# Nanobody designs against a bacterial AsnC family transcriptional regulator

Target, the AsnC family regulator: MTNAIVLLHVLPDAINVVAQKLVEIRGISEVHSVGGRFDLVAIIRARDNDDLATIVTEKMLKILGITSSETLISYRVISSYDMESTFSLGAEGA

Starting nanobody, numbered sequentially rather than by an antibody scheme: EVQLVESGGGLVQPGGSLRLSCTASGMTGSIYDMGWYRQAPGNQRELAATIYSNGRTEYADSVKGRFTISRDKNTVYLQMNSLKPEDTAVYYCHLILEIRAGTYRAYWGQGTQVTVSS

The predicted pose of the binder on its target:
Amino acid sequence: MTNAIVLLHVLPDAINVVAQKLVEIRGISEVHSVGGRFDLVAIIRARDNDDLATIVTEKMLKILGITSSETLISYRVISSYDMESTFSLGAEGA
Amino acid sequence: EVQLVESGGGLVQPGGSLRLSCTASGMTGSIYDMGWYRQAPGNQRELAATIYSNGRTEYADSVKGRFTISRDKNTVYLQMNSLKPEDTAVYYCHLILEIRAGTYRAYWGQGTQVTVSS
């Protein structure tokens, strides 16, 4: 499992349409409309690095309106909900 | 700064041929892929053909055997043979640049009209 954050620039008149198309792609768990240097942030849970590359280059970047992407591969995910909201077999399934 | 210049569209009779070309310039990275998408009135833009930097190609099922994509450096060509009225569409050049590992830029051409009159 490879987790990544993808930072996107999107044409101004396409932000909402692109965000909707992005959430339909398998592996994209959520999309944030943000302020600042980027327009959208996509959270990706990919099977492996090859799957991540396919999601980004063959799915995301083919959507009309996306002008650039930058992929930040997560080394580690730290969350206050890991023990309560994680469906890990060790914590919940026992 | 990146420019895509398309040419080769036009009007052709069924069974005819056209060759599209698209030249990319002003690039600051390496070409990851180049390709052609098409959009008929009232339809979504769809893949026609893509060529990747490693030479692999991908075609829509509807054009396999009739269309051939090729690339010479920063120019991509689409040879379209045995054209049918259903091939009528605006054809858009598409370019993905990799400017560094994991960072991409996507560009679309202005589009060139292909009309196959029956």

All structures and binding effects here are model predictions, not experimental findings.

## CDR3 and the target strand

The first design makes the change Y104W in the binder's CDR3, and computed binding stays about the same. Both aromatic side chains lie against target V56, T57 and L61, and both residues form a backbone hydrogen bond with target S69. The larger tryptophan also reaches target A53, while binder I96 and A106 pick up target T57 and L61, respectively. The added contact brings no evident benefit, so the starting sequence remains the running best.

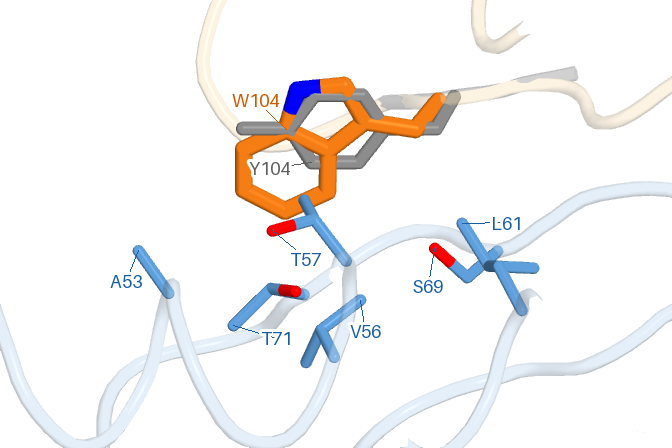
Y104W beside target A53, V56, T57, L61 and S69, with the old side chain in gray, the new one in orange and target residues in blue. Each close-up shows one of several predicted models, with close polar atoms joined by dashes; the text goes by what most predictions agree on, which may be fewer bonds.

A106I, also in CDR3, is predicted to stabilize the complex greatly. Alanine offers only a backbone hydrogen bond to target T67. Isoleucine keeps that bond and settles against target I66 and T67, probably burying nonpolar surface that a methyl group cannot reach. This design becomes the running best.

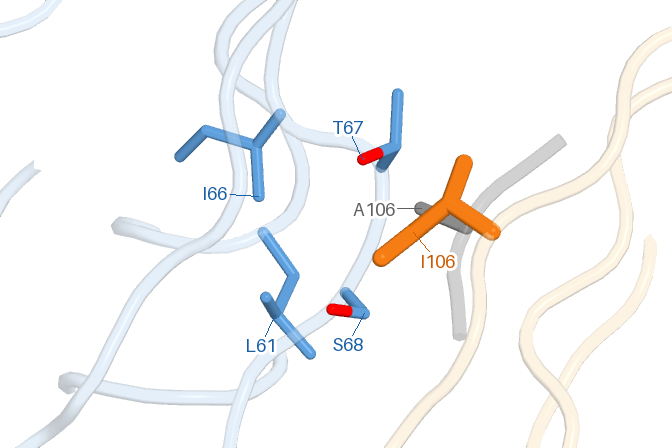
A106I with target L61, I66, T67 and S68.

Combining T50N in CDR2 with I96A in CDR3 leaves computed binding essentially level. Binder residue 50 only grazes target K62, whether threonine or asparagine. Shortening I96 removes its contact with target L61, and binder I106 loses target I66. The contacts do not explain why these losses cost so little, and neither change is kept.

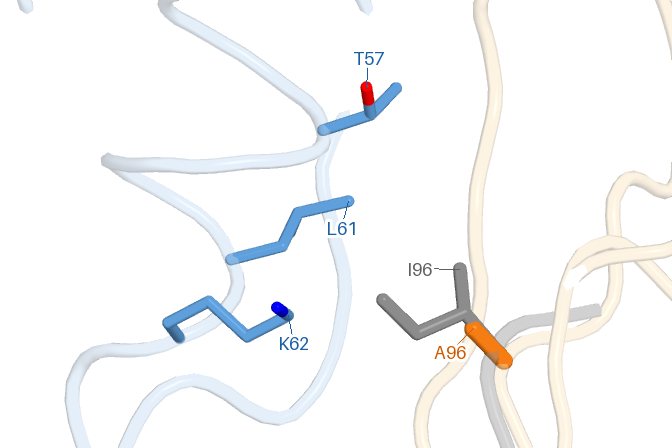
I96A with target T57, L61 and K62.

With I96L and G102L together in CDR3, computed binding goes up. L96 meets target L61 as isoleucine does. L102 retains glycine's backbone pairing with target T71, gives up a further hydrogen bond to that residue, and adds a nonpolar contact with target I73. Elsewhere, binder I106 gains target L61, while binder T103 and Y104 lose target E70 and V56, respectively. Reaching I73 is a plausible source of the gain, but neither change is tested alone. Both enter the running best.

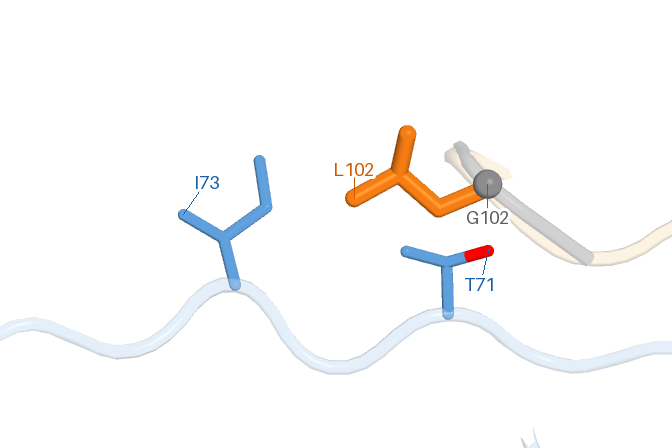
G102L with target T71 and I73.

The isomer swap L102I is predicted to destabilize the complex severely. Isoleucine preserves the backbone bond to target T71 and the contact with target I73. It even adds packing against T71, and binder Y104 recovers target V56, so the contacts do not account for the drop. One possibility is that a side chain branched next to the backbone fits poorly here. L102 stays.

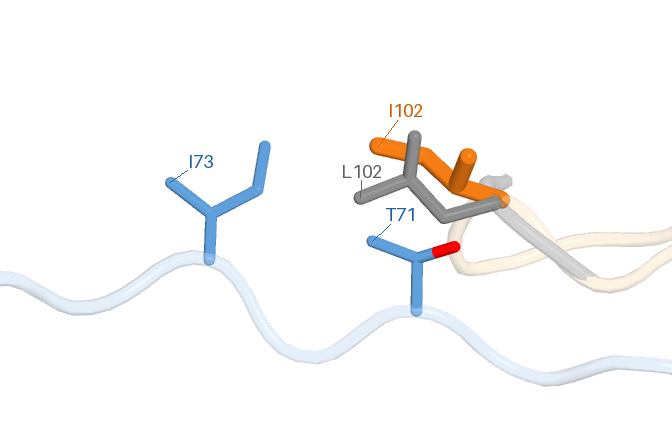
L102I with target T71 and I73.

Computed binding falls sharply when CDR3 takes R105F and I106D. In the running best, R105 rests on target S68, and I106 covers target L61, I66 and T67. The altered binder cannot be placed reliably, so its contacts are unknown. A charged aspartate would be costly to bury in this largely nonpolar patch, though the phenylalanine may contribute too. Both changes are dropped.

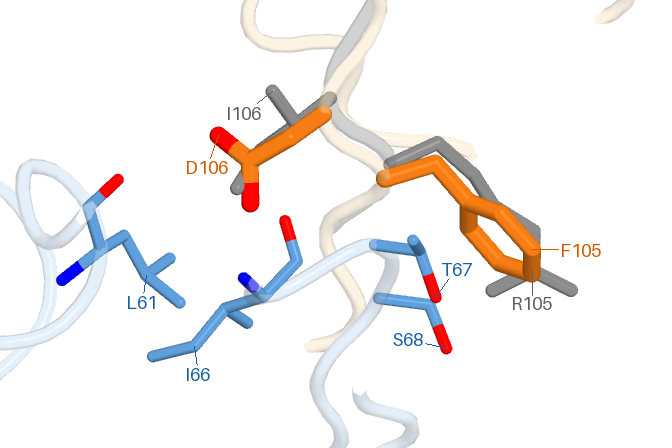
I106D and R105F with target L61, I66, T67 and S68.

Another CDR3 pair, R100D and Y104L, is predicted to destabilize the complex strongly. Beforehand, R100 only brushes target E70, while Y104 lies across target T57 and L61 and pairs with the backbone of target S69. Afterward there is no trustworthy bound arrangement to inspect. Aspartate might repel E70, and leucine might cover the target helix less well than a ring, but the effects cannot be separated. The running best is unchanged.

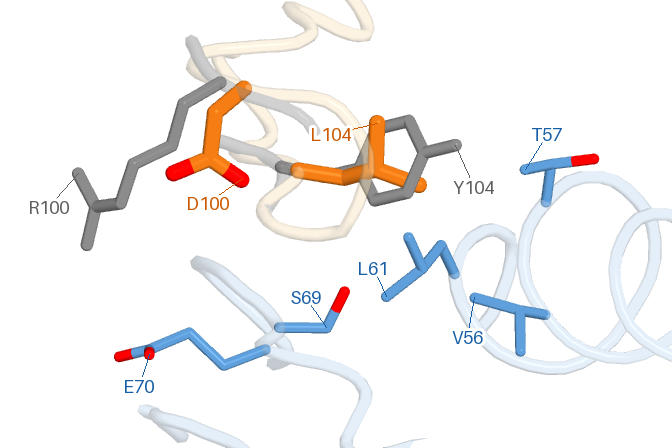
Y104L and R100D with target V56, T57, L61, S69 and E70.

## The CDRs around target T57 to T67

Y52M in CDR2 makes no appreciable difference to computed binding. Tyrosine leans on E58 of the target helix, whereas methionine hardly reaches it. Target K62 also switches its salt bridge from binder D33 to the binder's own E58. One ion pair may simply substitute for the other, and the change is not adopted.

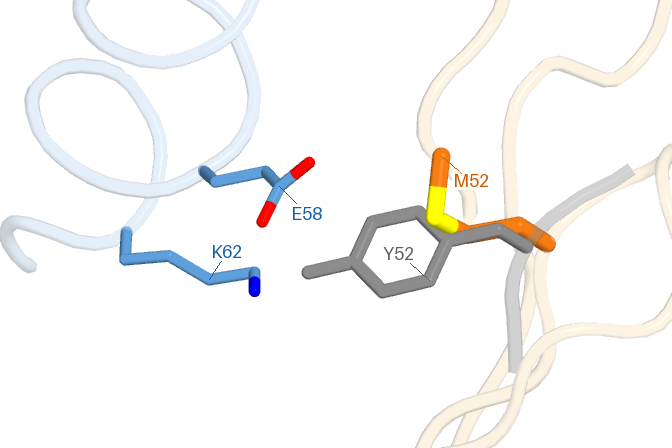
Y52M with target E58 and K62.

Back in CDR3, I106G sends computed binding far down. The backbone hydrogen bond to target T67 survives, but the side-chain contacts with target L61, I66 and T67 vanish. A new contact between binder L102 and target T71 does not make up for them. Together with the alanine comparison, this suggests that position 106 needs nonpolar bulk as well as backbone pairing. I106 is retained.

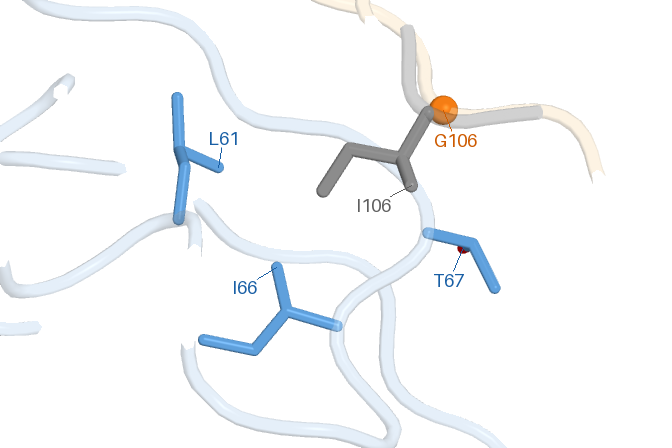
I106G with target L61, I66 and T67.

The CDR2 change Y52S is predicted to leave the complex about as stable as before. Serine loses tyrosine's contact with target E58 and finds no lasting replacement, and target K62 again trades binder D33 for binder E58. Since both methionine and serine are tolerated, the ring probably contributes little. The running best keeps Y52.

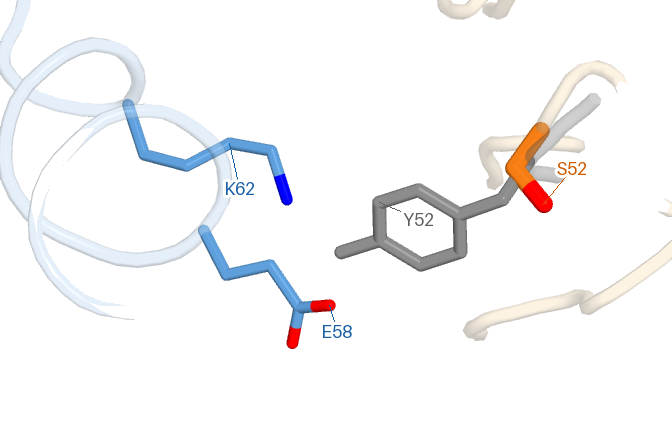
Y52S with target E58 and K62.

D33N in CDR1 is predicted to stabilize the complex. Aspartate forms a salt bridge with target K62; the neutral asparagine has no persistent target contact, and binder E58 takes over the bridge. The same handover brings no gain with Y52M or Y52S, so it is unlikely to be the whole explanation. Perhaps it helps to remove a negative charge that would otherwise be left without its partner. N33 joins the running best.

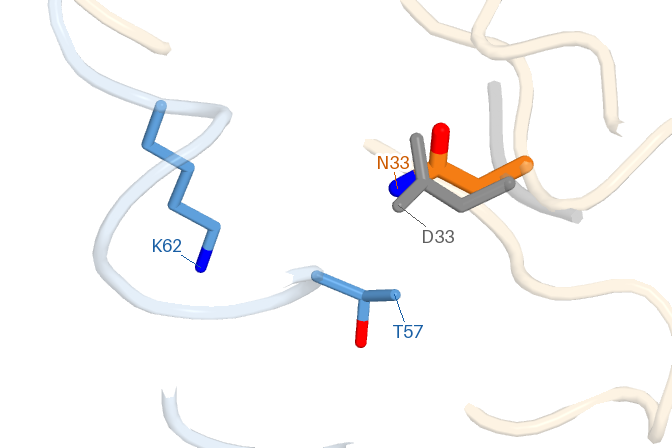
D33N with target T57 and K62.

For the design with Y52F in CDR2 and I106V in CDR3, computed binding goes down steeply. Phenylalanine loses tyrosine's faint contacts with target E58 and K62. Valine still touches target T67 and bonds to its backbone, but no longer reaches target L61 or I66. The earlier tolerance at position 52 makes the shorter valine the likelier cause, although this design does not isolate it. Neither change is carried forward.

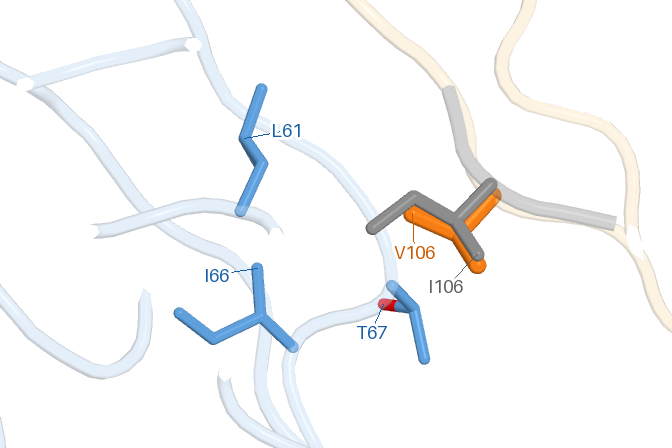
I106V with target L61, I66 and T67.

Y32H in CDR1, paired with R105K in CDR3, raises computed binding. Histidine stays against target T57 but lacks tyrosine's hydrogen bond to it. Lysine keeps the positive charge and only skims target T67 and S68, whereas arginine rests on S68. Binder Y52 regains fuller contact with target E58, and binder E58 comes close to that same like-charged residue. These mixed shifts do not clearly explain the gain or assign it to either change. Both pass into the running best.

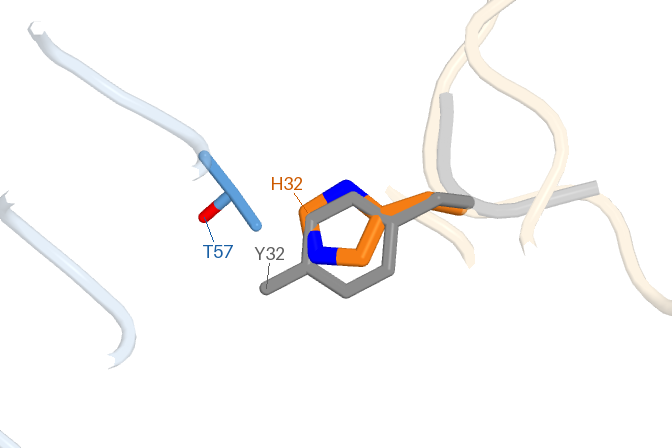
Y32H with target T57.

## CDR3 at target L61 and T71

Changing CDR3 with L96A and L102V is predicted to destabilize the complex greatly. Alanine loses target L61. Valine holds the backbone bond to target T71 but lies against that residue instead of target I73. Binder I106 also loses target I66, and binder Y52 and E58 draw away from target E58. Alanine at 96 is tolerated in an earlier pair, and valine branches as isoleucine does, so L102V is the stronger suspect, though unproven. Both leucines stay.

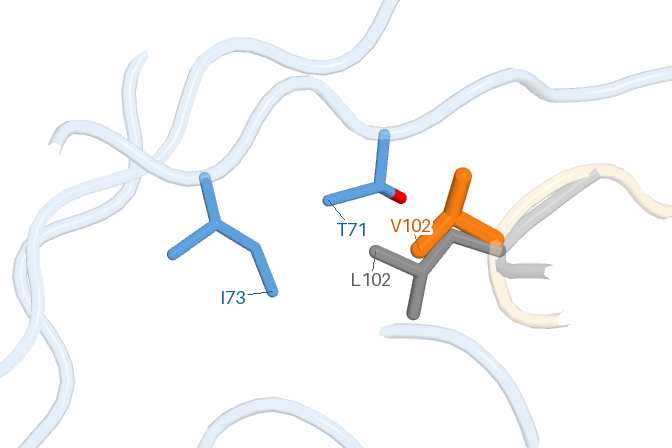
L102V with target T71 and I73.

Computed binding goes down with L96H and T103S, both in CDR3. Histidine still meets target L61, but with a more polar group. T103 lightly touches target S69 and E70, whereas S103 hydrogen-bonds to the backbone of target T71. Binder L102 exchanges its backbone pairing with T71 for a different hydrogen bond to it and gains target L52 and A53. Binder R45 and Y52 lose target L64 and E58, respectively. Either the added polarity or the rearranged loop could be responsible, and the design is set aside.

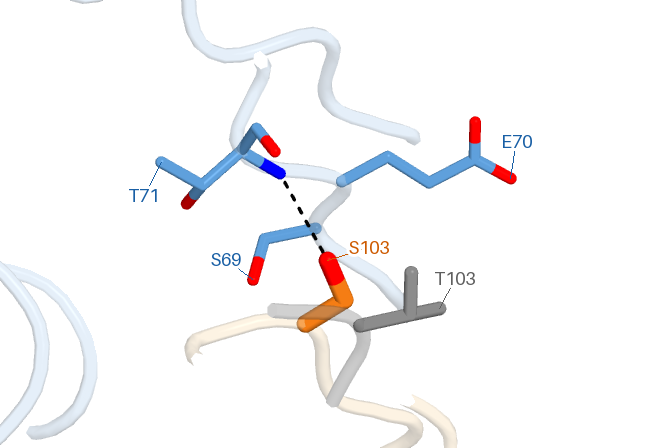
T103S with target S69, E70 and T71.

## CDR2 at target K62

The binder change E58P, in CDR2, is predicted to destabilize the complex. Glutamate sits near the like-charged target E58 but also forms a salt bridge with target K62, and proline does neither. The bridge may be worth more than the repulsion costs, or proline may strain the local backbone. Binder E58 is kept.

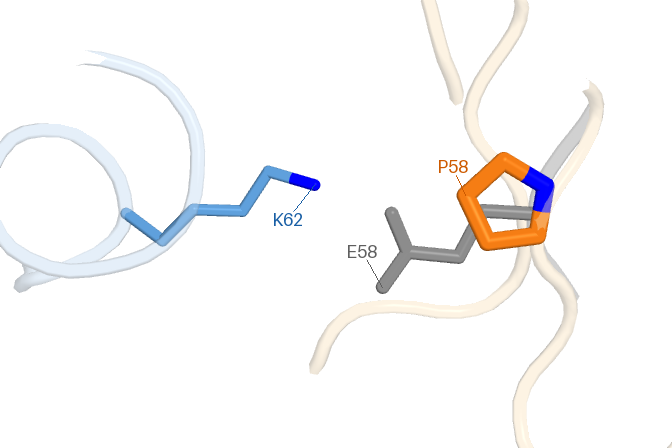
Binder E58P with target K62.

## The interface as a whole

The overall best design carries Y32H, D33N, I96L, G102L, R105K and A106I. Its computed binding is far above that of the start, and its interface is predicted with confidence.

Its sequence: EVQLVESGGGLVQPGGSLRLSCTASGMTGSIHNMGWYRQAPGNQRELAATIYSNGRTEYADSVKGRFTISRDKNTVYLQMNSLKPEDTAVYYCHLLLEIRALTYKIYWGQGTQVTVSS

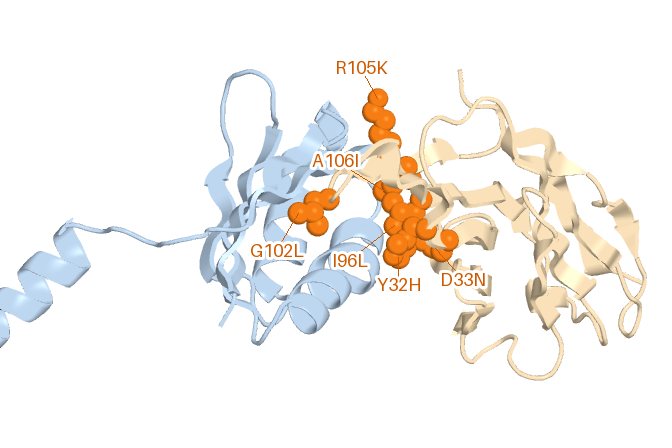
The whole final complex, with the target in pale blue, the binder in pale orange and side chains that differ from the start as orange spheres.

The predictions favor a CDR3 whose backbone pairs with the target strand, joining binder 102, 104 and 106 to target T71, S69 and T67. The clearest side-chain preferences are isoleucine at 106, spanning target L61, I66 and T67, and leucine at 102, reaching target I73. Either tyrosine or tryptophan serves at 104 against target T57 and L61. Leucine at 96 also covers L61, though its own contribution is uncertain.

Around this core, the predictions favor neutral asparagine over aspartate at binder 33, with binder E58 supplying the salt bridge to target K62. Binder H32 and K105 are supported only as a pair, and position 52 is permissive. In the best model, binder R56 forms a salt bridge with target E58, and framework Y37, R45 and W108 gather around target L64, but no design tests these positions.

The predictions argue against small side chains at binder 106, branching next to the backbone at 102, and proline at 58. They also disfavor the pairs that put aspartate at 100 or 106, and L96H combined with T103S. Extra contact alone is a poor guide: it accompanies no predicted gain with Y104W and a large predicted loss with L102I.